User: What is the target?

Reply: It is holo-[acyl-carrier-protein] synthase from a candidate division WOR-3 bacterium, possibly just one domain of it. The binding site is largely helical, with hydrophobic side chains among charged ones.

User: Here is the target sequence: MTLFKMISVGVDIVSVRRISFLIEKYGNRFLERVYSKRERNYCNGKKDPPICFAGKFAAKEAVIKALSLKNVSLKNIEILNSDGAPFVVVNGEVINGVSISVSHERDFAVAVCAFIKEV

And the starting binder, a nanobody: QVQLVESGGGLVRTGGSLRLSCAASGSGLHIKYMKWYRQAPGLQREWIATIEFDGIVKYASSVEGRFTGSRENEETVYLYLNNLEPEDTAVYYCEVVDLLSGVSYWGQGTQVTVSS

The predicted pose of the binder on its target:
């Protein structure tokens, strides 16, 4: 039994318009650089794909901050869903002890990642 | 905060080669251009090359064919300077442009000196 638990928190806010701009200007160059195939399939099935992509972008950044990740491609930080519950995969490995919440409004997406680490 | 470190400058003879590196890191700095410039004494800063977020490289006509840019990883790019001439003597600067915010960051530069 561990004596200590540490909580690391990451937060990020992303402009939907900036994500839409990058999608429009660069298309698949941008999307394939940032998002996995699973994430692209998920968001492209939504009513407003740029909002979905902005939410995942914010979540990836929040994960990076919470886990203090270095030199990891955004594509390899997957924000996925199983039975309506979000989970995180980093470099093909499911990360335990992570909670993510994403909120959208018209112009912005905000994501928070909480990571509980036993010390 | 963004940390930007240039290195690889030095003194070389005419016809020599150098490899410059630029490492940029920071929260949220993942979709970016990394650009190279140079400034000789008394002259304006001159754009040399842009390494785009996916590794595509564009060059100024003045250096195309002699200089080669490449991406090492998410944070680091190189500029290979080949067939150097005394006219290439300058301080070489790296600029990082965050495409999501539009904000630019600059390093302090690395000196390249080409002797005859």
């Amino acid at each position: 039994m561990t004596l200590f638990k540490m909580i690391s928190v990451g937060v990020d806010i992303v402009s939907v318009r900036r994500i839409s701009f990058l999608i429009e200007k660069y298309g698949n160059r941008f999307l394939e650089r940032v998002y996995s195939k699973r994430e692209r399939n998920y968001c492209n099935g939504k009513k407003d794909p740029p909002i979905c992509f902005a939410g995942k972008f914010a979540a990836k950044e929040a994960v990076i901050k919470a886990l203090s990740l270095k030199n990891v491609s955004l594509k390899n930080i997957e924000i996925l869903n199983s039975d309506g519950a979000p989970f995180v995969v980093v470099n093909g490995e499911v990360i335990n002890g992570v909670s993510i919440s994403v909120s959208h409004e018209r112009d912005f997406a905000v994501a928070v990642c909480a990571f509980i680490k036993e010390v | 905060q963004v940390q930007l470190v240039e290195s690889g400058g030095g003194l070389v003879r005419t016809g020599g080669s150098l490899r410059l590196s630029c490492a940029a890191s920071g929260s949220g700095l993942h979709i970016k251009y990394m650009k190279w410039y140079r400034q000789a004494p008394g002259l304006q800063r001159e754009w040399i090359a842009t390494i785009e977020f996916d590794g595509i490289v564009k060059y100024a006509s003045s250096v195309e064919g002699r200089f080669t840019g490449s991406r090492e990883n998410e944070e680091t790019v190189y500029l290979y300077l080949n067939n150097l001439e005394p006219e290439d003597t300058a301080v070489y600067y790296c600029e990082v442009v965050d495409l999501l915010s539009g904000v630019s960051y600059w390093g302090q530069g690395t000196q390249v000196t080409v002797s005859s």

How do they meet?

Reply: All structures here are computed, and every verdict on binding is a prediction drawn from the modelled interface. Numbering is sequential along each chain, not by an antibody scheme. The binder's CDR1 reaches target E61 and a hydrophobic patch around F57, CDR2 lies against Y26, R29, F30 and R33, and CDR3 meets R18 and F57. Each candidate is compared with the parent, the best design so far.

User: Is binding preserved with H30M in the binder?

Reply: No, it is predicted to fall sharply. H30, in CDR1, hydrogen-bonds to target E61 and rests against I64 and L74. The candidate has no reliable placement. Methionine lacks a hydrogen-bond donor in its side chain, so leaving E61 unpartnered may be the cost.

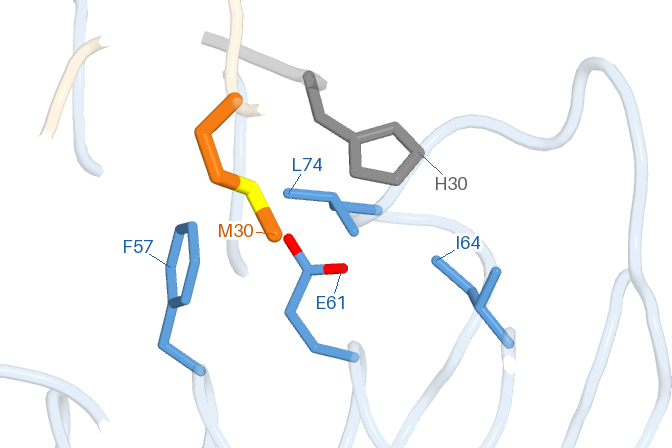
H30M overlaid on the parent's pose near target F57, E61, I64 and L74, with the old side chain gray, the new one orange and target residues blue. In every panel, a dashed line is a polar contact in that particular model; the text counts only contacts that most of the models share.

User: Any benefit from I31L, L99Y and S101A together?

Reply: None, they are a predicted liability. I31, in CDR1, sits against target V34, F57 and L74. In CDR3, the L99 backbone hydrogen-bonds to R18, while S101 has no lasting contact. No dependable pose emerges, and the blame cannot be divided.

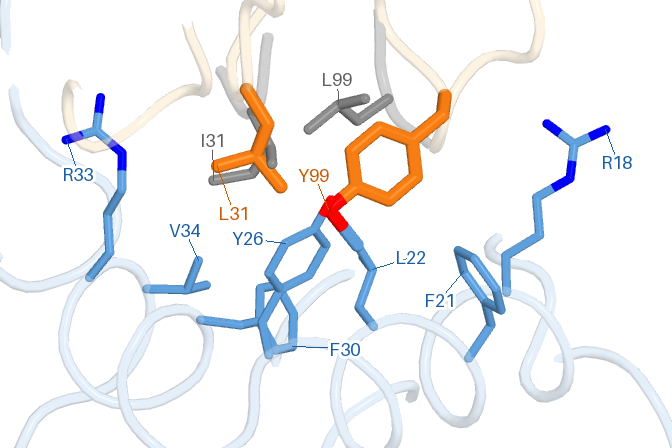
I31L and L99Y near target R18, F21, L22 and V34.

User: F53G: good idea or bad idea?

Reply: Bad idea; predicted binding drops steeply. The F53 ring, in CDR2, nestles among target Y26, R29, F30 and R33, and its backbone hydrogen-bonds to R33. Glycine removes the ring and loosens the loop, which probably explains why the candidate finds no settled position.

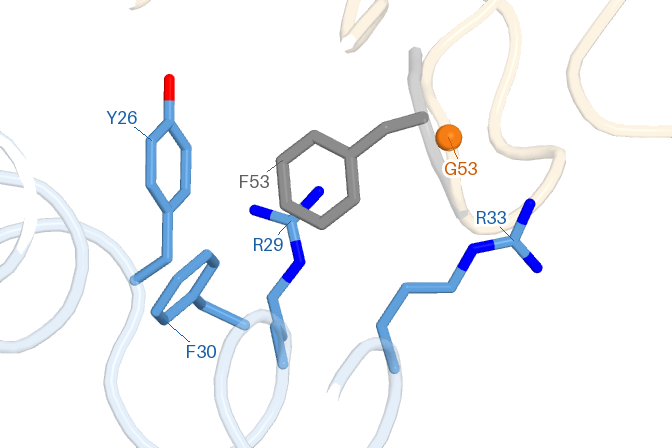
F53G overlaid on the parent's pose, with target Y26, R29, F30 and R33.

User: Does binding survive L99Y alone?

Reply: It is predicted to be much weaker, with no trustworthy pose. The leucine's bond to target R18 comes from its backbone, which tyrosine shares, so that contact doesn't explain the loss. Perhaps the ring fits poorly in this parent.

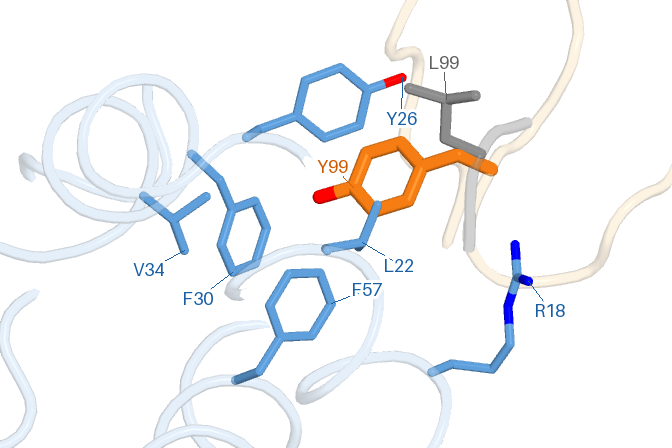
L99Y overlaid on the parent's pose, near target R18, L22 and Y26.

User: Any gain from combining H30R, Y33D and L99Y?

Reply: Yes, a predicted benefit, and this becomes the parent. R30 turns the hydrogen bond with target E61 into a salt bridge, still touching L74 but no longer I64. D33, in CDR1, keeps the hydrogen bond to Y26. Y99 trades the backbone bond to R18 for packing against F21 and L22.

Binder I31 also shifts from target F57 toward F30, F53 loses its backbone bond to R33, and framework R71 is no longer near the like-charged R33. No replacement can take sole credit, but tyrosine at 99 evidently depends on its neighbours.

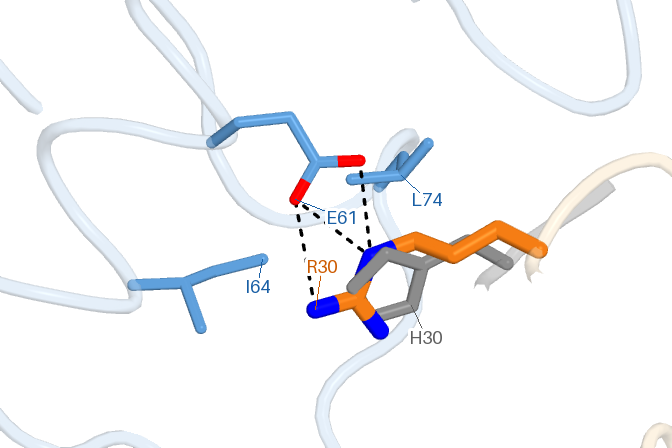
H30R with target E61, I64 and L74.

User: Is I56R a good move or a bad one?

Reply: Neither, really. Predicted binding holds steady, and the parent stays. I56, in CDR2, leans on target R29. Arginine keeps that contact but brings like charges together, apparently at little net cost.

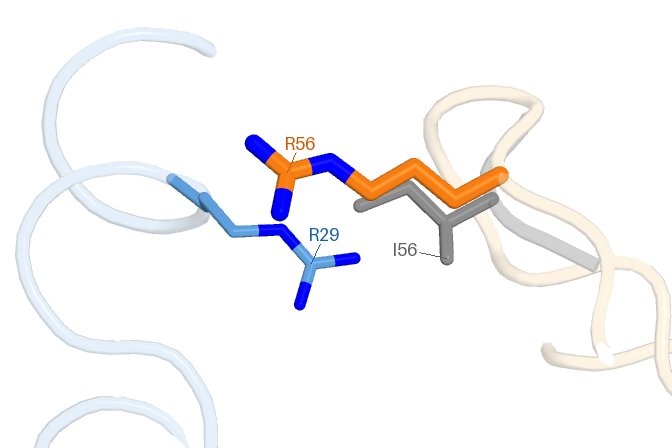
I56R beside target R29.

User: Is binding preserved with L100M?

Reply: Yes, essentially preserved in the prediction, so L100 stays. This CDR3 leucine now touches target I19, L22 and F57; methionine keeps I19 and F57. Either medium-sized hydrophobic side chain seems to suit the patch.

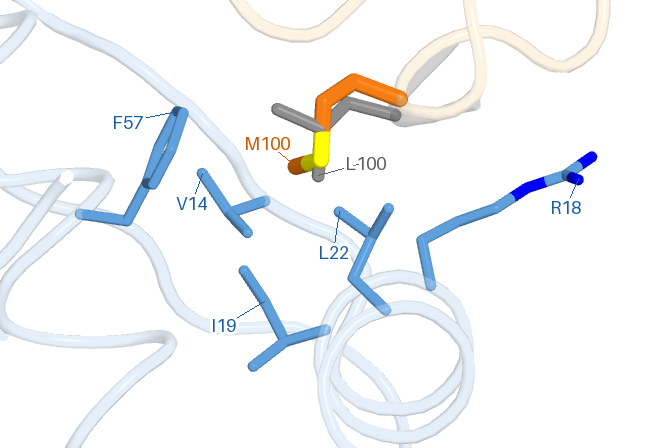
L100M among target V14, R18, I19, L22 and F57.

User: Do E52L and G102Y bring any benefit?

Reply: None. The pair is a heavy predicted liability, with no convincing pose. E52, in CDR2, forms a salt bridge with target R29 that leucine cannot make. G102, in CDR3, only grazes R18, and a ring there might crowd the loop. Either could be responsible.

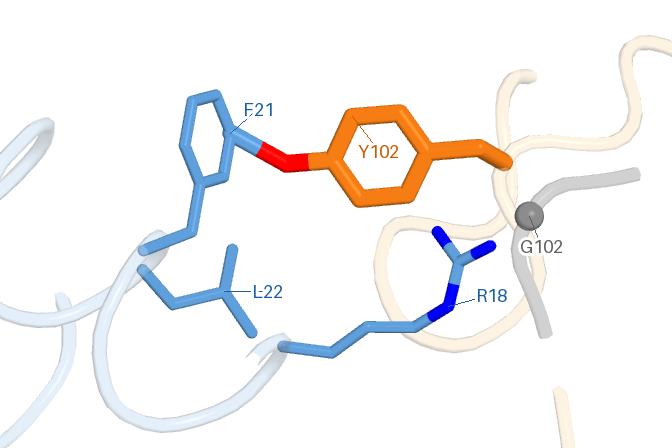
G102Y near target R18, F21 and L22.

User: F53T: good or bad for binding?

Reply: Bad; computed affinity falls a long way, and the placement becomes uncertain. Threonine is short and polar, and probably cannot cover the surface that phenylalanine spans across target Y26, R29, F30 and R33.

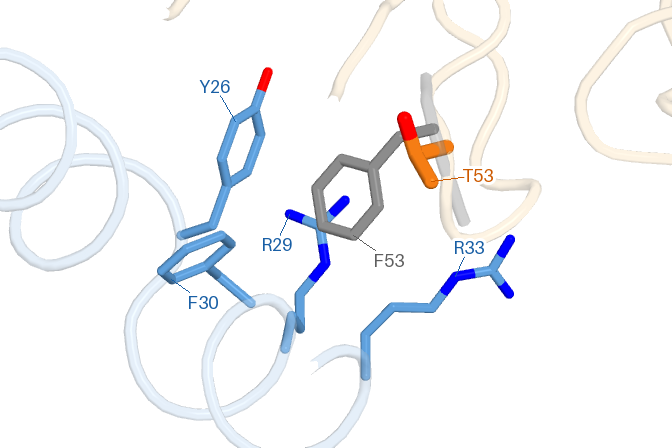
F53T overlaid on the parent's pose, with target Y26, R29, F30 and R33.

User: Does binding hold with R30G, I56R and Y99F?

Reply: No, it is greatly reduced in the model, which gives no reliable pose. Glycine forfeits the salt bridge to target E61 and the contact with L74. I56R, beside R29, is neutral alone, and F99 retains a ring that could meet F21 and L22. That makes R30G the likeliest cause, though it is not isolated.

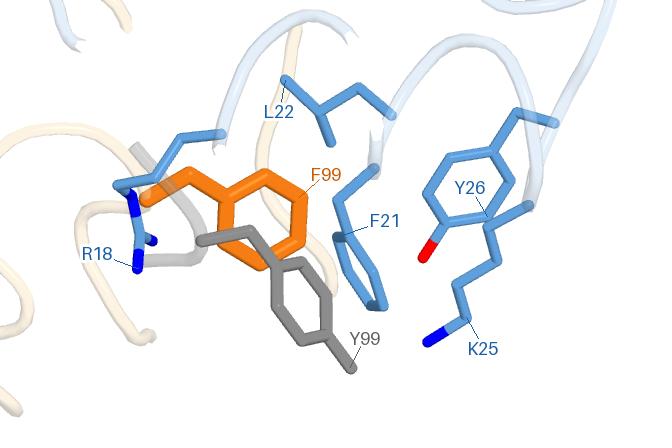
Y99F near target R18, F21, L22, K25 and Y26.

User: Anything to gain from E52D with F53Y?

Reply: No, they carry a large predicted penalty, and the binder has no clear placement. Aspartate keeps the charge but may fall short of target R29. Tyrosine adds a hydroxyl that may not fit among Y26, F30 and their neighbours. Even conservative replacements can be costly together.

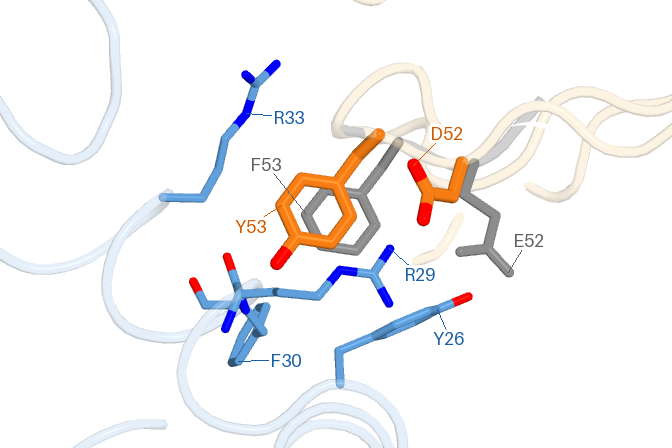
E52D and F53Y overlaid on the parent's pose, with target Y26, R29, F30 and R33.

User: What about F53Y with L100D, good idea or bad?

Reply: Bad idea; modelled binding plunges, with no stable pose. Besides altering the ring beside target F30, this puts a charge where L100 meets I19, L22 and F57. Burying a carboxylate is usually expensive, but the two effects cannot be separated.

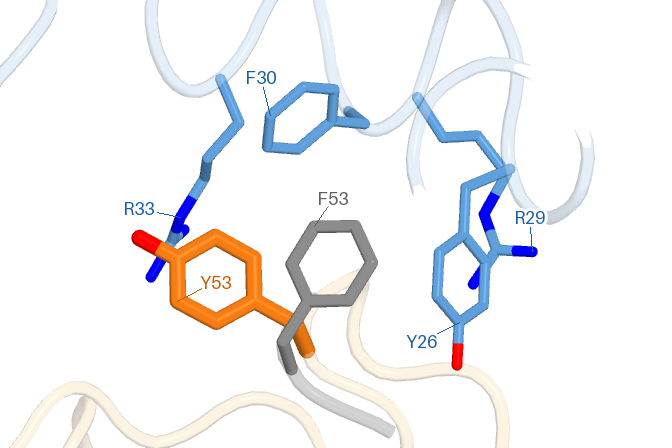
F53Y overlaid on the parent's pose, with target Y26, R29, F30 and R33.

User: Is binding preserved with I31L alone?

Reply: No, predicted binding is reduced. In this parent, I31 touches target L22, F30 and V34. Leucine keeps F30 and V34 and exchanges L22 for F57. Both sets are hydrophobic, so the contacts don't explain the decline.

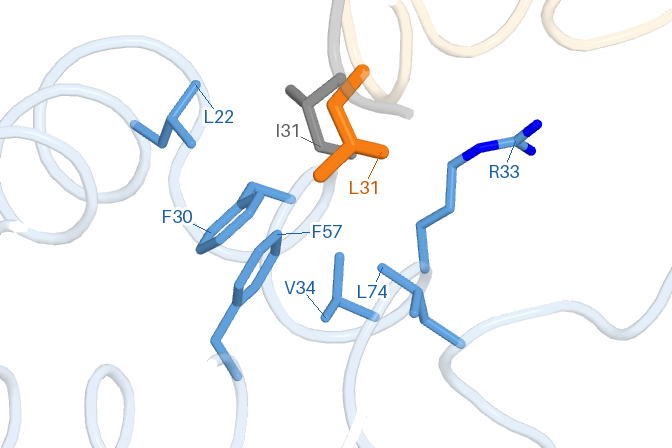
I31L near target L22, F30, V34 and F57.

User: Any benefit from F53L, Y99R and L100M?

Reply: None, the set is predicted to hurt, and the binder docks differently. L53 has no lasting contact in place of the ring's hold around target F30. R99 leaves F21 and L22 for a salt bridge with E61, contact with L74 and a backbone bond to R33. M100 keeps the leucine's partners, adding R18 and its own backbone bond to R33. The new contacts apparently do not repay the lost ones.

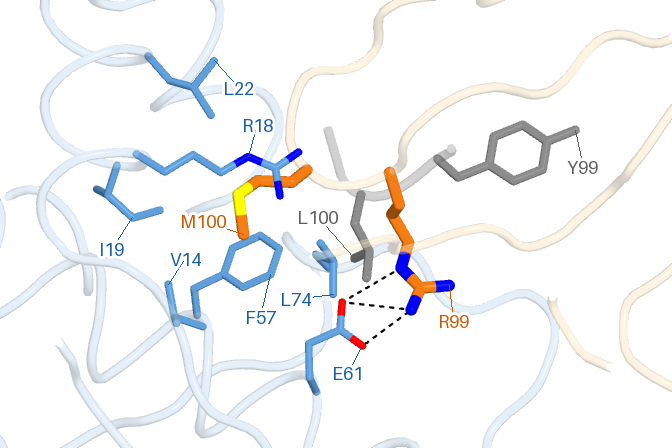
Y99R and L100M, with the old binder overlaid on the new pose, near target R18, F57, E61 and L74.

User: S101A by itself: good idea or bad idea?

Reply: Good idea; predicted affinity rises, and this is the new parent. Serine and alanine both just brush target R18, but neighbouring binder L100 now packs against R18 too. The effect may be indirect, through how CDR3 sits.

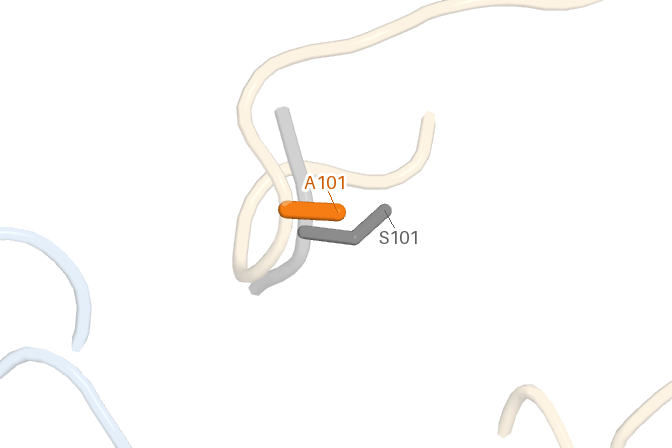
S101A, with no target residue close enough to be drawn.

User: Is binding preserved with G28S and I31L?

Reply: Preserved and improved, by prediction, so both carry forward. Position 28, in CDR1, has no steady contact before or after. L31 keeps target V34 and trades L22 and F30 for F57. Binder E52 gains contact with Y26, while framework E74 loses its salt bridge to R33.

Since I31L alone hurts the earlier parent, context seems to matter. Serine may restrain the loop, or A101 may change the fit.

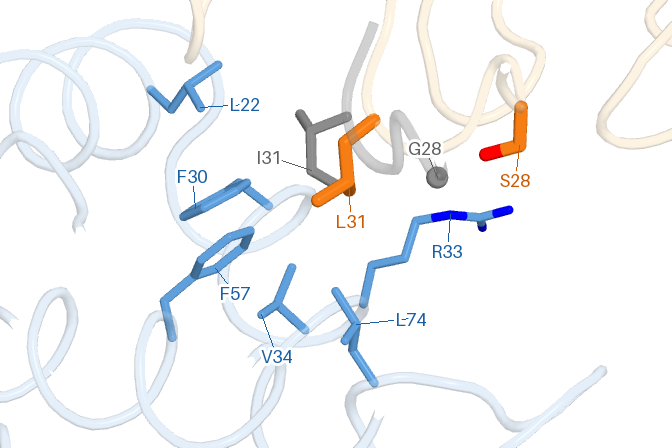
G28S and I31L, with target L22, F30, V34 and F57.

User: Any benefit from L31D and G102V?

Reply: None; the predicted loss is large, and the binding mode changes. D31 abandons target V34 and F57 for a salt bridge with K25 and a hydrogen bond and packing with Y26. Position 102 goes from skimming R18 to skimming R33. A charge probably suits the hydrophobic patch poorly, though valine may contribute.

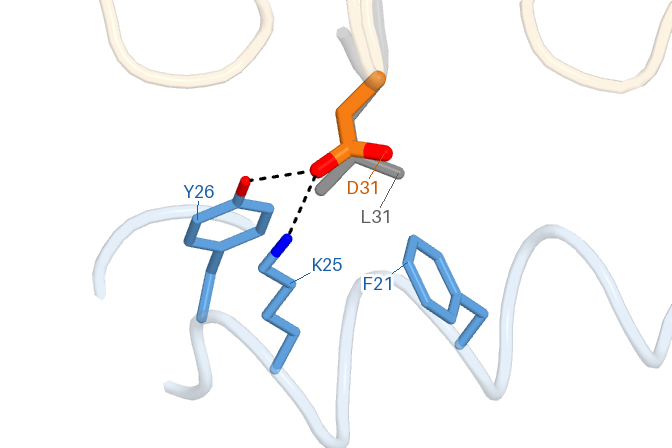
L31D, with the old binder overlaid on the new pose, near target F21, K25 and Y26.

User: D54W: good or bad?

Reply: Bad; expected binding drops sharply. D54, in CDR2, forms a salt bridge with target R29 and touches R33. Tryptophan gives up the bridge and spreads over Y26, R29, F30 and R33, the surface F53 uses in the parent.

The pose shifts. Binder R30 leaves target L74 and bonds to D12 and the I13 backbone, L31 swaps V34 for R18, and E52 loses Y26. The lost charge pair and added bulk plausibly both matter.

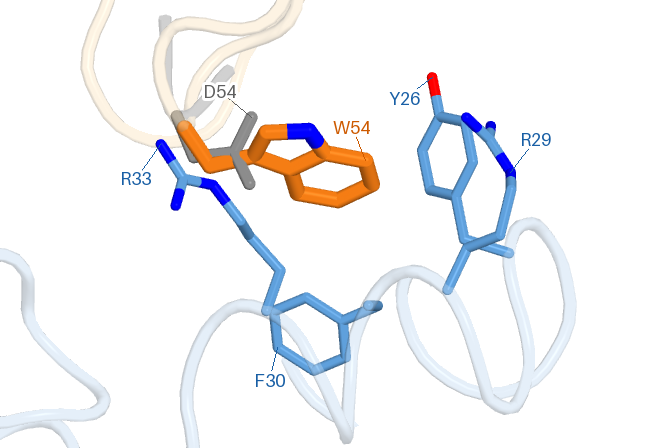
D54W with target Y26, R29, F30 and R33.

User: Which design comes out best?

Reply: The one carrying G28S, H30R, I31L, Y33D, L99Y and S101A. It is predicted to bind far better than the start, with moderate confidence in its interface.

Its sequence is: QVQLVESGGGLVRTGGSLRLSCAASGSSLRLKDMKWYRQAPGLQREWIATIEFDGIVKYASSVEGRFTGSRENEETVYLYLNNLEPEDTAVYYCEVVDYLAGVSYWGQGTQVTVSS

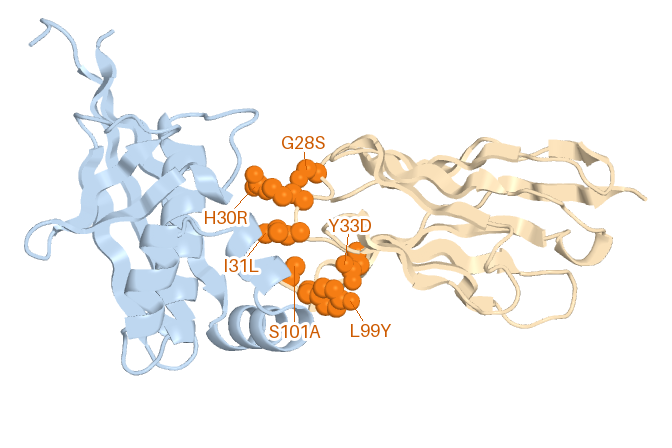
The whole final complex, with the target pale blue, the binder pale orange and side chains that differ from the start as orange spheres.

User: So what does this target want from a binder?

Reply: The predictions favor hydrophobic contacts bordered by matching charges. In CDR2, that means phenylalanine at 53 against target Y26, R29, F30 and R33, flanked by acidic E52 and D54 pairing with R29. In CDR1, they favor a partner for target E61 at 30, arginine in the best design, a branched hydrophobic residue at 31 for V34 and F57, and a hydrogen bond from 33 to Y26.

In CDR3, they favor leucine or methionine at 100 against target I19 and F57, and alanine over serine at 101. Tyrosine at 99, covering F21 and L22, and leucine at 31 appear in improved designs only alongside other replacements.

They disfavor shrinking F53, removing the partner of target E61, or putting tryptophan at 54. Acidic residues at 31 or 100 and larger side chains at 102 also look risky, though that evidence comes only from combined replacements.